Designing a Minibinder for a MarR Family Regulator

This site poses a problem of mixed chemistry. Hydrophobic helix surface lies beside charged groups and polar loops, so a binder must cover the nonpolar parts without stranding polar groups that lose their water. The target is a DNA-binding MarR family transcriptional regulator from Rikenellaceae, and the binder is a 93-residue miniprotein. All structures and binding effects here are computed, and none is measured.

Target sequence: MNSICKLKDIYKALHEFEASFLKQYGITVNEGIILCMLGDGPLKVGDICADCSLSNSRLSKVLGSLEKKGYVQRTIDPNDRRVVMVELTPIGIEKRSTMSEEQVCIPDALSKLLEK

Starting binder: SEVKAAEDFFEEIEGDDNESMLEIKVLFSPLVLIVVENGEEAGSKEAKRLARRIRKYIKDQWKDVGPNARKLYYEIAKKLSPEAAAFLKELNQ

Predicted structure:
């Protein structure tokens, strides 16, 4: 099997994983990644953007969706009004725990590309 | 042929309108480029034309690629293709 066939198989598997994840958890994989990142406490939006594959505009859309679903909340840093912090709500903490109990977090899918 | 298979797959990526796959599309485009430039047909007219299409697509999307993804793509390219690694290194400037 050539390299393109392998890449196509991986892409199809990621597509299927995305669909299955959404069906199981009611959130997209990108939303799940952000919930995992917030597991150790609040983060600045700039720090989230630096640590993920998303652009600023894509991250804003993902954060907006999570906020609508009640999983995260945004606050202004009281020491610097230009800084937006993001943190899990209590419902978001519970959602993250459910995901951890049932399935390993998404970063493993990306690491497969390096080992092949 | 491998170039034809790569072209078909790249067009599948390019045409995928599923918004939840957007980041994966950006992740996979450099990987297809690396395969085309490392393949047995890399010097062919068809391979060179396809590589130019993929490079343009990557350039158009690169501002949307976060630093962890940029590092990952560069590390993969270094193992497979000096030409692709140089291209990605230049984009990371």

Mutations are always in the binder. Each variant is made from, and compared with, the parent, meaning the best design so far.

1. Asn92 to Asp changes a helix 5 residue with no lasting target contact. Compared with the parent, it produces about equivalent predicted binding. Asp92 also stays clear of the target, which probably explains why the added charge matters little. The parent stays.

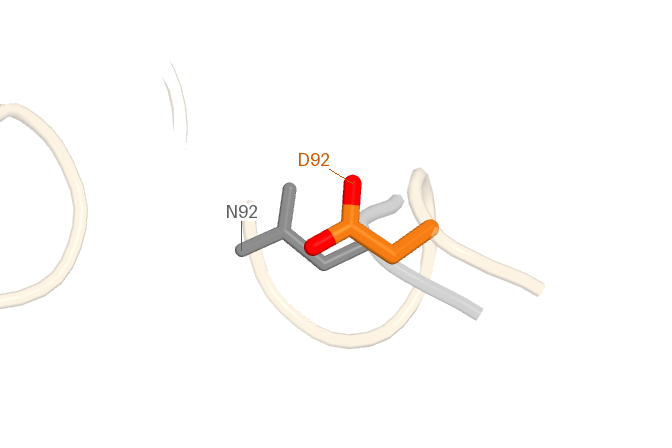
Asn92 to Asp, with the old side chain gray and the new one orange; target residues, blue in the close-ups, are too distant to appear here. Here and below, any dashes link polar atoms that lie close in one sampled model; some don't hold up in repeat predictions, and the text doesn't count them.

2. Ala6 to Phe comes with Val65 to Thr. Ala6, in helix 1, rests against target Ile4, while loop residue Val65 grazes target Ser53. Relative to the parent, this variant probably binds worse. It has no reliable modelled placement and is dropped. A phenyl ring may not fit where a methyl group sat, though either mutation could be responsible.

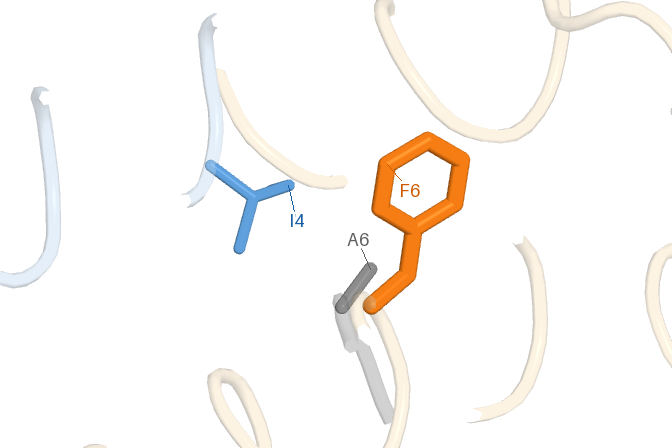
Ala6 to Phe, overlaid on the parent's pose beside target Ile4.

3. Lys25 to Arg alters a helix 2 residue that only brushes target Tyr11. The resulting complex is likely tighter than the parent's. Arg25 now lies against Tyr11, plausibly because its flat guanidinium group suits an aromatic ring. Elsewhere, binder Asp64 reaches target Arg58, and binder Asn18 leaves target His15. This variant becomes the parent.

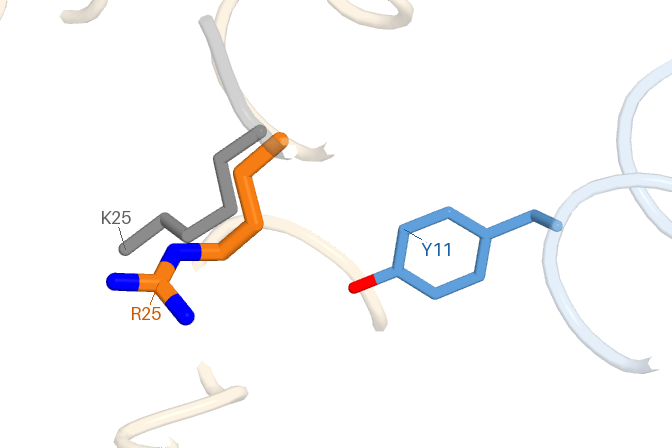
Lys25 to Arg, with target Tyr11.

4. Ile76 to Lys replaces a helix 4 residue in glancing contact with target Leu114. The variant's predicted grip is looser than before. Lys76 meets target Pro107, but binder Glu12 and Glu19 lose their salt bridges to target Lys8 and Lys61. Replacing a hydrophobic side chain with a charge may disturb how the binder's helices sit. Ile76 is kept.

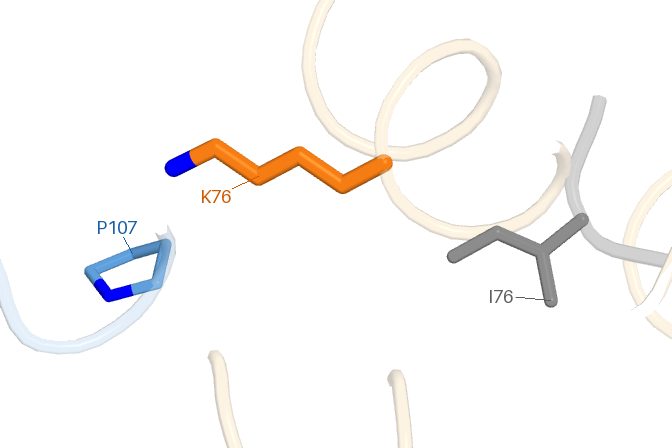
Ile76 to Lys, with target Pro107.

5. Ala5 to Thr accompanies Glu23 to Arg. Ala5 skims target Ile4, while Glu23, in helix 2, hydrogen-bonds to target Asn30, touches Leu54 and forms a salt bridge with Arg58. According to the prediction, the variant binds far worse than the parent. The binder shifts, and Arg23 turns to the backbone of target Cys52 and Ser53. Thr5 still only skims Ile4, so charge reversal beside Arg58 is the likelier cause. Neither mutation is kept.

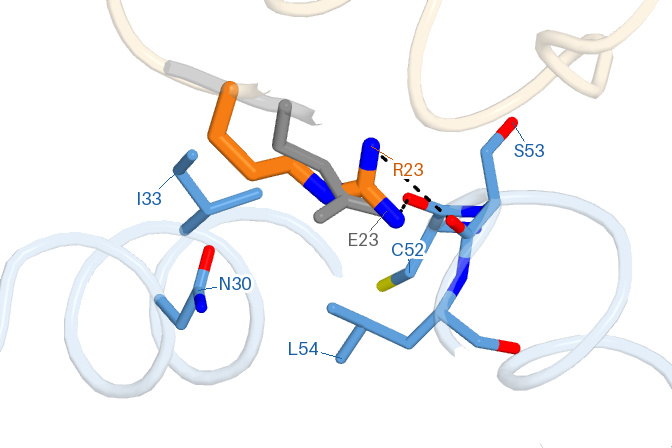
Glu23 to Arg, with target Asn30, Ile33, Cys52, Ser53 and Leu54.

6. Ala5 to Asp is paired with Glu37 to Leu. Ala5 lightly touches target Ile4, and Glu37, in helix 2, has no regular target partner. Predicted binding is stronger than the parent's. Asp5 sits more fully against Ile4, while Leu37 stays off the target. Aspartate near a helix's amino terminus can stabilize it, but neither mutation can be credited alone. Both carry forward.

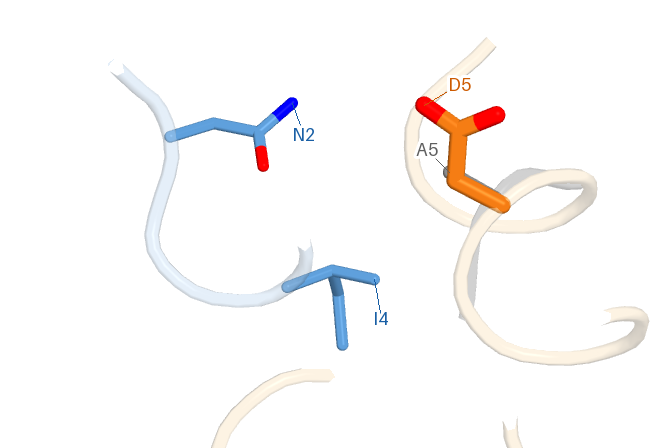
Ala5 to Asp, with target Asn2 and Ile4.

7. Ala6 to Gln and Ala69 to Val enlarge residues that touch target Ile4 and, faintly, Ser53. Together they produce much looser predicted binding than the parent's, with no dependable docking arrangement. Crowding at position 6 is again plausible, although a branched valine could also strain helix 4. Both alanines stay.

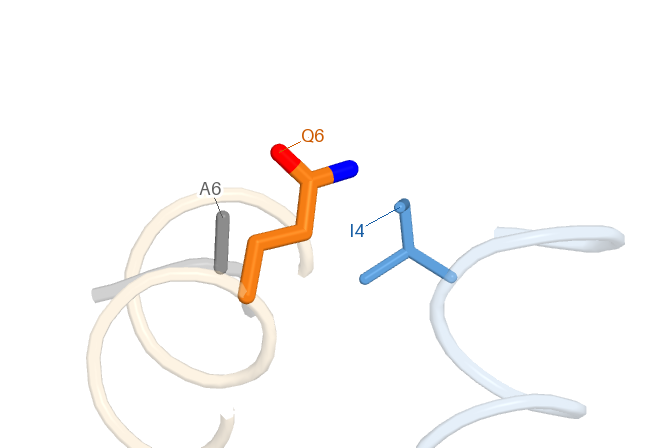
Ala6 to Gln, with target Ile4.

8. Val35 to Ile adds a carbon to a helix 2 side chain lying against target Ser3 and Ile4. Relative to the parent, it probably binds far worse. The binder shifts, Ile35 has no stable target contact, and binder Asp5 and Ala6 lose target Ile4. In this parent, the extra bulk seems hard to accommodate. The variant is set aside.

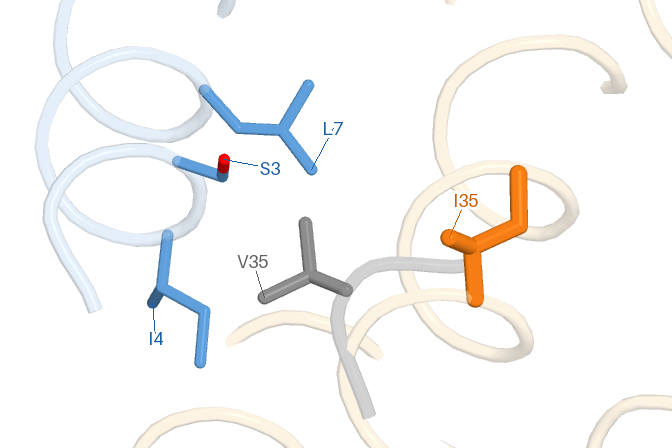
Val35 to Ile, with target Ser3, Ile4 and Leu7.

9. Glu2 to Ser comes with Ile24 to Arg. Glu2 grazes target Ile4, whereas Ile24, in helix 2, covers target Tyr11 and Leu14. The complex is likely much looser than the parent's. Arg24 forms a salt bridge with target Glu18, but the binder moves, and its Asp16 and Ser20 lose hydrogen bonds to target His15 and Glu18. Ser2 changes little, so the lost hydrophobic cover is the main suspect. The parent stands.

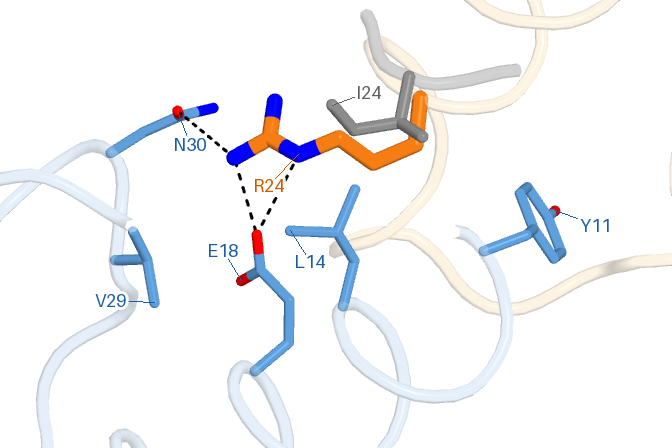
Ile24 to Arg, with target Tyr11, Leu14, Glu18, Val29 and Asn30.

10. Val3 to Leu, Asp5 to Ala and Asp16 to Asn arrive together. Val3 is off the interface, Asp5 touches target Ile4, and loop residue Asp16 hydrogen-bonds to target Tyr11 and His15. The modelled grip is looser than before. Ala5 and Asn16 preserve those contacts, although binder Arg25 leaves Tyr11. Removing negative charge may matter, but the contacts do not single out a cause. None is kept.

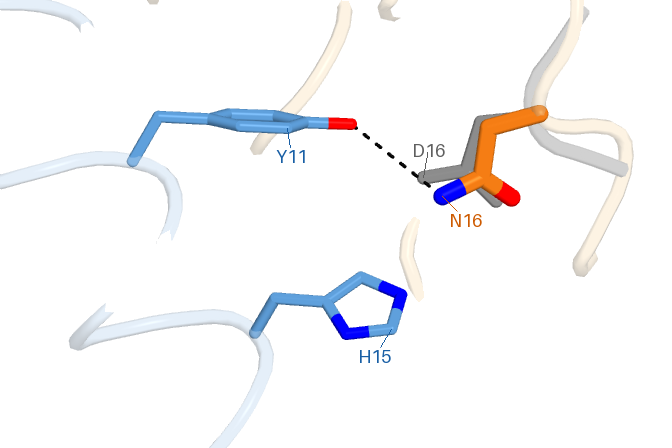
Asp16 to Asn, with target Tyr11 and His15.

11. Ala6 to Arg joins Glu19 to Lys and Met21 to Gly. Ala6 meets target Ile4. In the loop, Glu19 holds target Arg58 by a backbone hydrogen bond and a salt bridge, and Met21 lies against target His15 and Glu18. The prediction is for far worse binding than the parent's, with no trustworthy placement. Crowding, charge repulsion and a looser loop could each contribute. All are discarded.

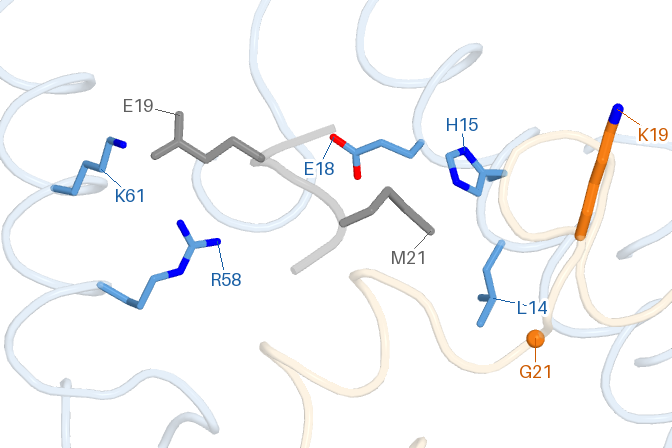
Met21 to Gly and Glu19 to Lys, overlaid on the parent's pose near target Leu14, His15, Glu18, Arg58 and Lys61.

12. Asp16 to Asn, Val35 to Ile and Val65 to Leu are combined. Asp16 bonds to target Tyr11 and His15, Val35 contacts target Ser3 and Ile4, and Val65 brushes target Ser55. Computed binding is far weaker than the parent's, and the binder's position is uncertain. Ile35 alone was already costly in this parent and may account for much of the loss. The parent is unchanged.

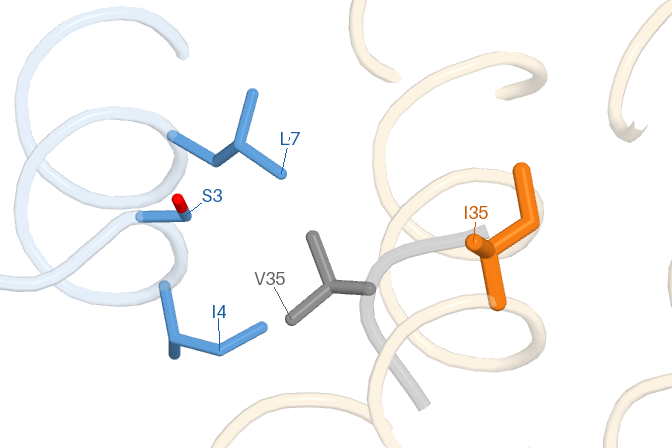
Val35 to Ile, overlaid on the parent's pose with target Ser3, Ile4 and Leu7.

13. Phe28 to Asn replaces a helix 2 ring nestled among target Leu7, Ile10, Tyr11 and Leu14. It produces much looser predicted binding than the parent's, and no convincing complex emerges. A small polar amide presumably cannot fill this hydrophobic surface or repay the cost of burial. Because the mutation stands alone, it is direct evidence for Phe28, which stays.

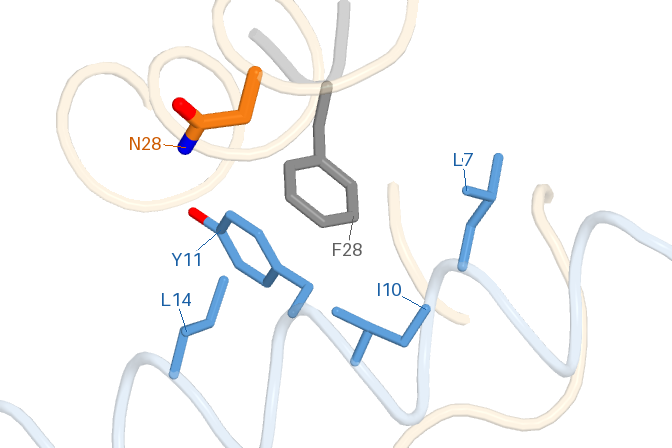
Phe28 to Asn, overlaid on the parent's pose with target Leu7, Ile10, Tyr11 and Leu14.

14. Phe9 to Asn and Glu12 to Asp both lie in helix 1. Phe9 spans target Ile4, Leu7, Lys8 and Tyr11, while Glu12 merely grazes Lys8 and Tyr11. Relative to the parent, the variant probably binds far worse, and it finds no reliable position. Losing the ring is the likelier cause, though both new residues also favor helices less. Neither is kept.

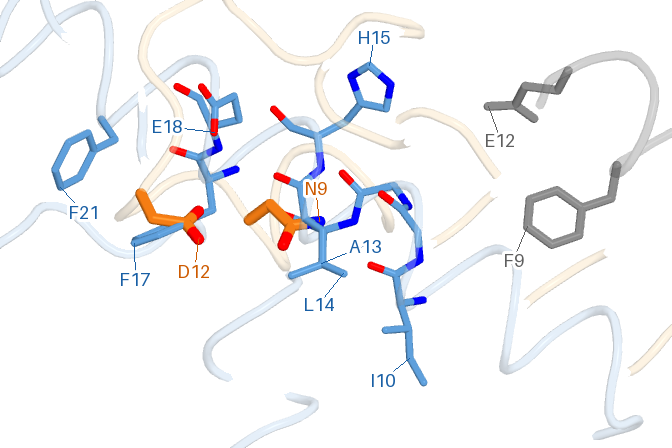
Phe9 to Asn and Glu12 to Asp, overlaid on the parent's pose, with target residues including Ile10, Tyr11, Leu14 and His15.

15. Asn18 to Ala and Glu19 to Asp change neighboring loop residues. Asn18 skims target His15, and Glu19 engages target Arg58 through backbone and side chain. The complex is likely far looser than the parent's, with its geometry unresolved. Asp19 retains the charge, so shorter reach or an altered loop shape may be responsible. The parent stays.

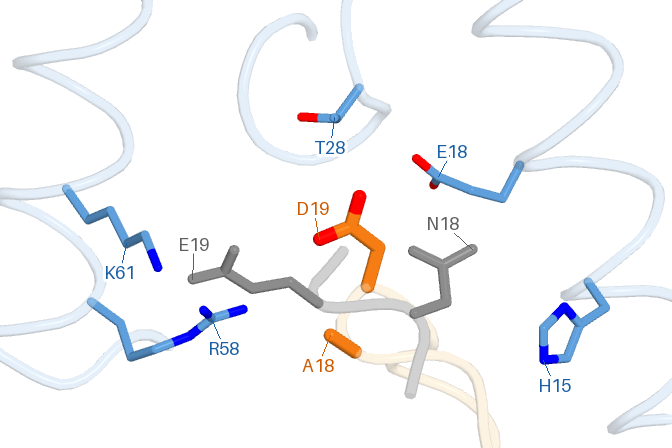
Glu19 to Asp and Asn18 to Ala, overlaid on the parent's pose near target His15, Glu18, Thr28, Arg58 and Lys61.

16. Ile13 to Val, Glu23 to Ala and Asn68 to Ser each shorten a side chain. Ile13 touches target Tyr11, Glu23 engages target Asn30, Leu54 and Arg58, and Asn68, in helix 4, hydrogen-bonds to the backbone of target Ala50 and Cys52. The predicted grip is much looser than before, and no credible placement remains. The shorter residues probably fall short of their partners, though their shares cannot be separated. None carries forward.

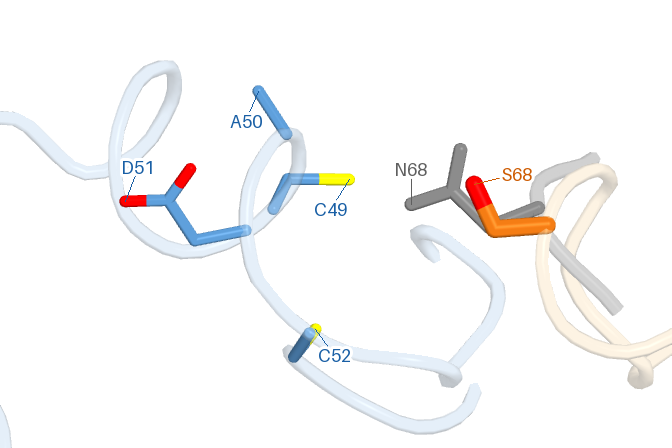
Asn68 to Ser, with target Cys49, Ala50, Asp51 and Cys52.

17. Asp17 to Lys, Pro30 to Val and Val35 to Ile are made together. Loop residue Asp17 and helix 2 residue Pro30 have no lasting target contacts, while Val35 touches target Ser3 and Ile4. According to the prediction, this variant binds better than the parent. Ile35 keeps those contacts and adds target Leu7, while Lys17 and Val30 remain off the target. Binder Ser20 gains a backbone hydrogen bond to target Asn30, although binder Glu23 loses Asn30 and Leu54, and binder Glu19 loses its salt bridge. Removing the proline may let helix 2 accommodate the previously costly isoleucine, but no variant tests that separately. All are carried forward.

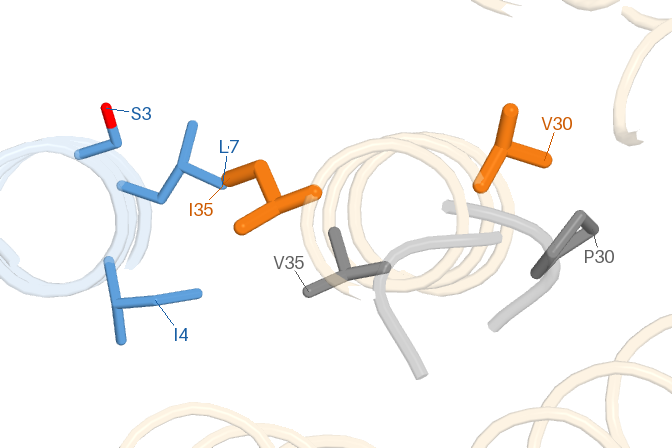
Val35 to Ile and Pro30 to Val, with target Ser3, Ile4 and Leu7.

18. Ser29 to Ala changes a helix 2 residue with no regular target partner. Predicted binding is about on par with the parent's. Ala29 also stays off the interface, so the hydroxyl seems to matter little. The parent is retained.

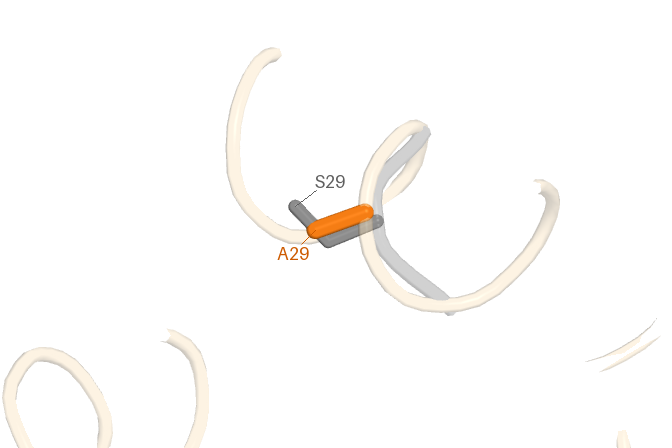
Ser29 to Ala, with no target residue near enough to be drawn.

The best design overall is variant 17, carrying Ala5 to Asp, Asp17 to Lys, Lys25 to Arg, Pro30 to Val, Val35 to Ile and Glu37 to Leu. It is predicted to bind far better than the starting binder, and its interface is modelled with confidence.

Final binder: SEVKDAEDFFEEIEGDKNESMLEIRVLFSVLVLIIVLNGEEAGSKEAKRLARRIRKYIKDQWKDVGPNARKLYYEIAKKLSPEAAAFLKELNQ

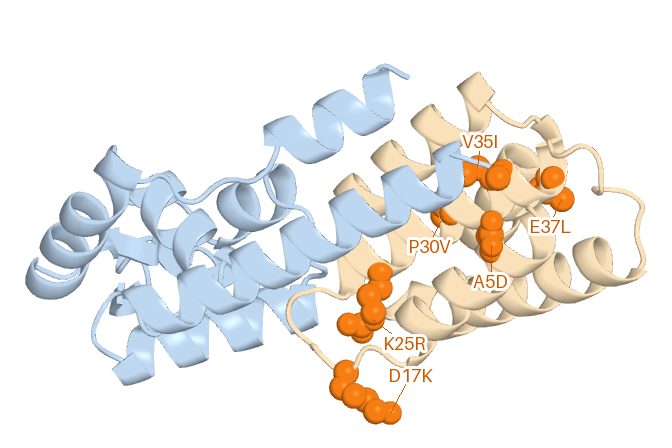
The final complex, with the target pale blue, the binder pale orange and side chains that differ from the start as orange spheres.

The predictions favor a hydrophobic center over target Ile4, Leu7, Ile10, Tyr11 and Leu14. The binder covers it with aromatic rings at positions 9 and 28 and aliphatic side chains at 13, 24, 31 and 35, with arginine at 25 against Tyr11. Small Ala6 appears to suit target Ile4, although larger residues were only tried alongside other mutations. Isoleucine at 35 is favored only in company with Lys17 and Val30.

Around that center, the modelled interface relies on polar partners. Binder Asp16 bonds to target Tyr11 and His15, Ser20 to target Glu18 and Asn30, and Glu19 and Glu23 to target Arg58. Binder Gly66 and Asn68 hold the target backbone from Ala50 to Ser53. The predictions argue against polar replacements in the hydrophobic center, lysine at position 76, positive charge facing target Arg58, and shortening the side chains that reach the polar rim.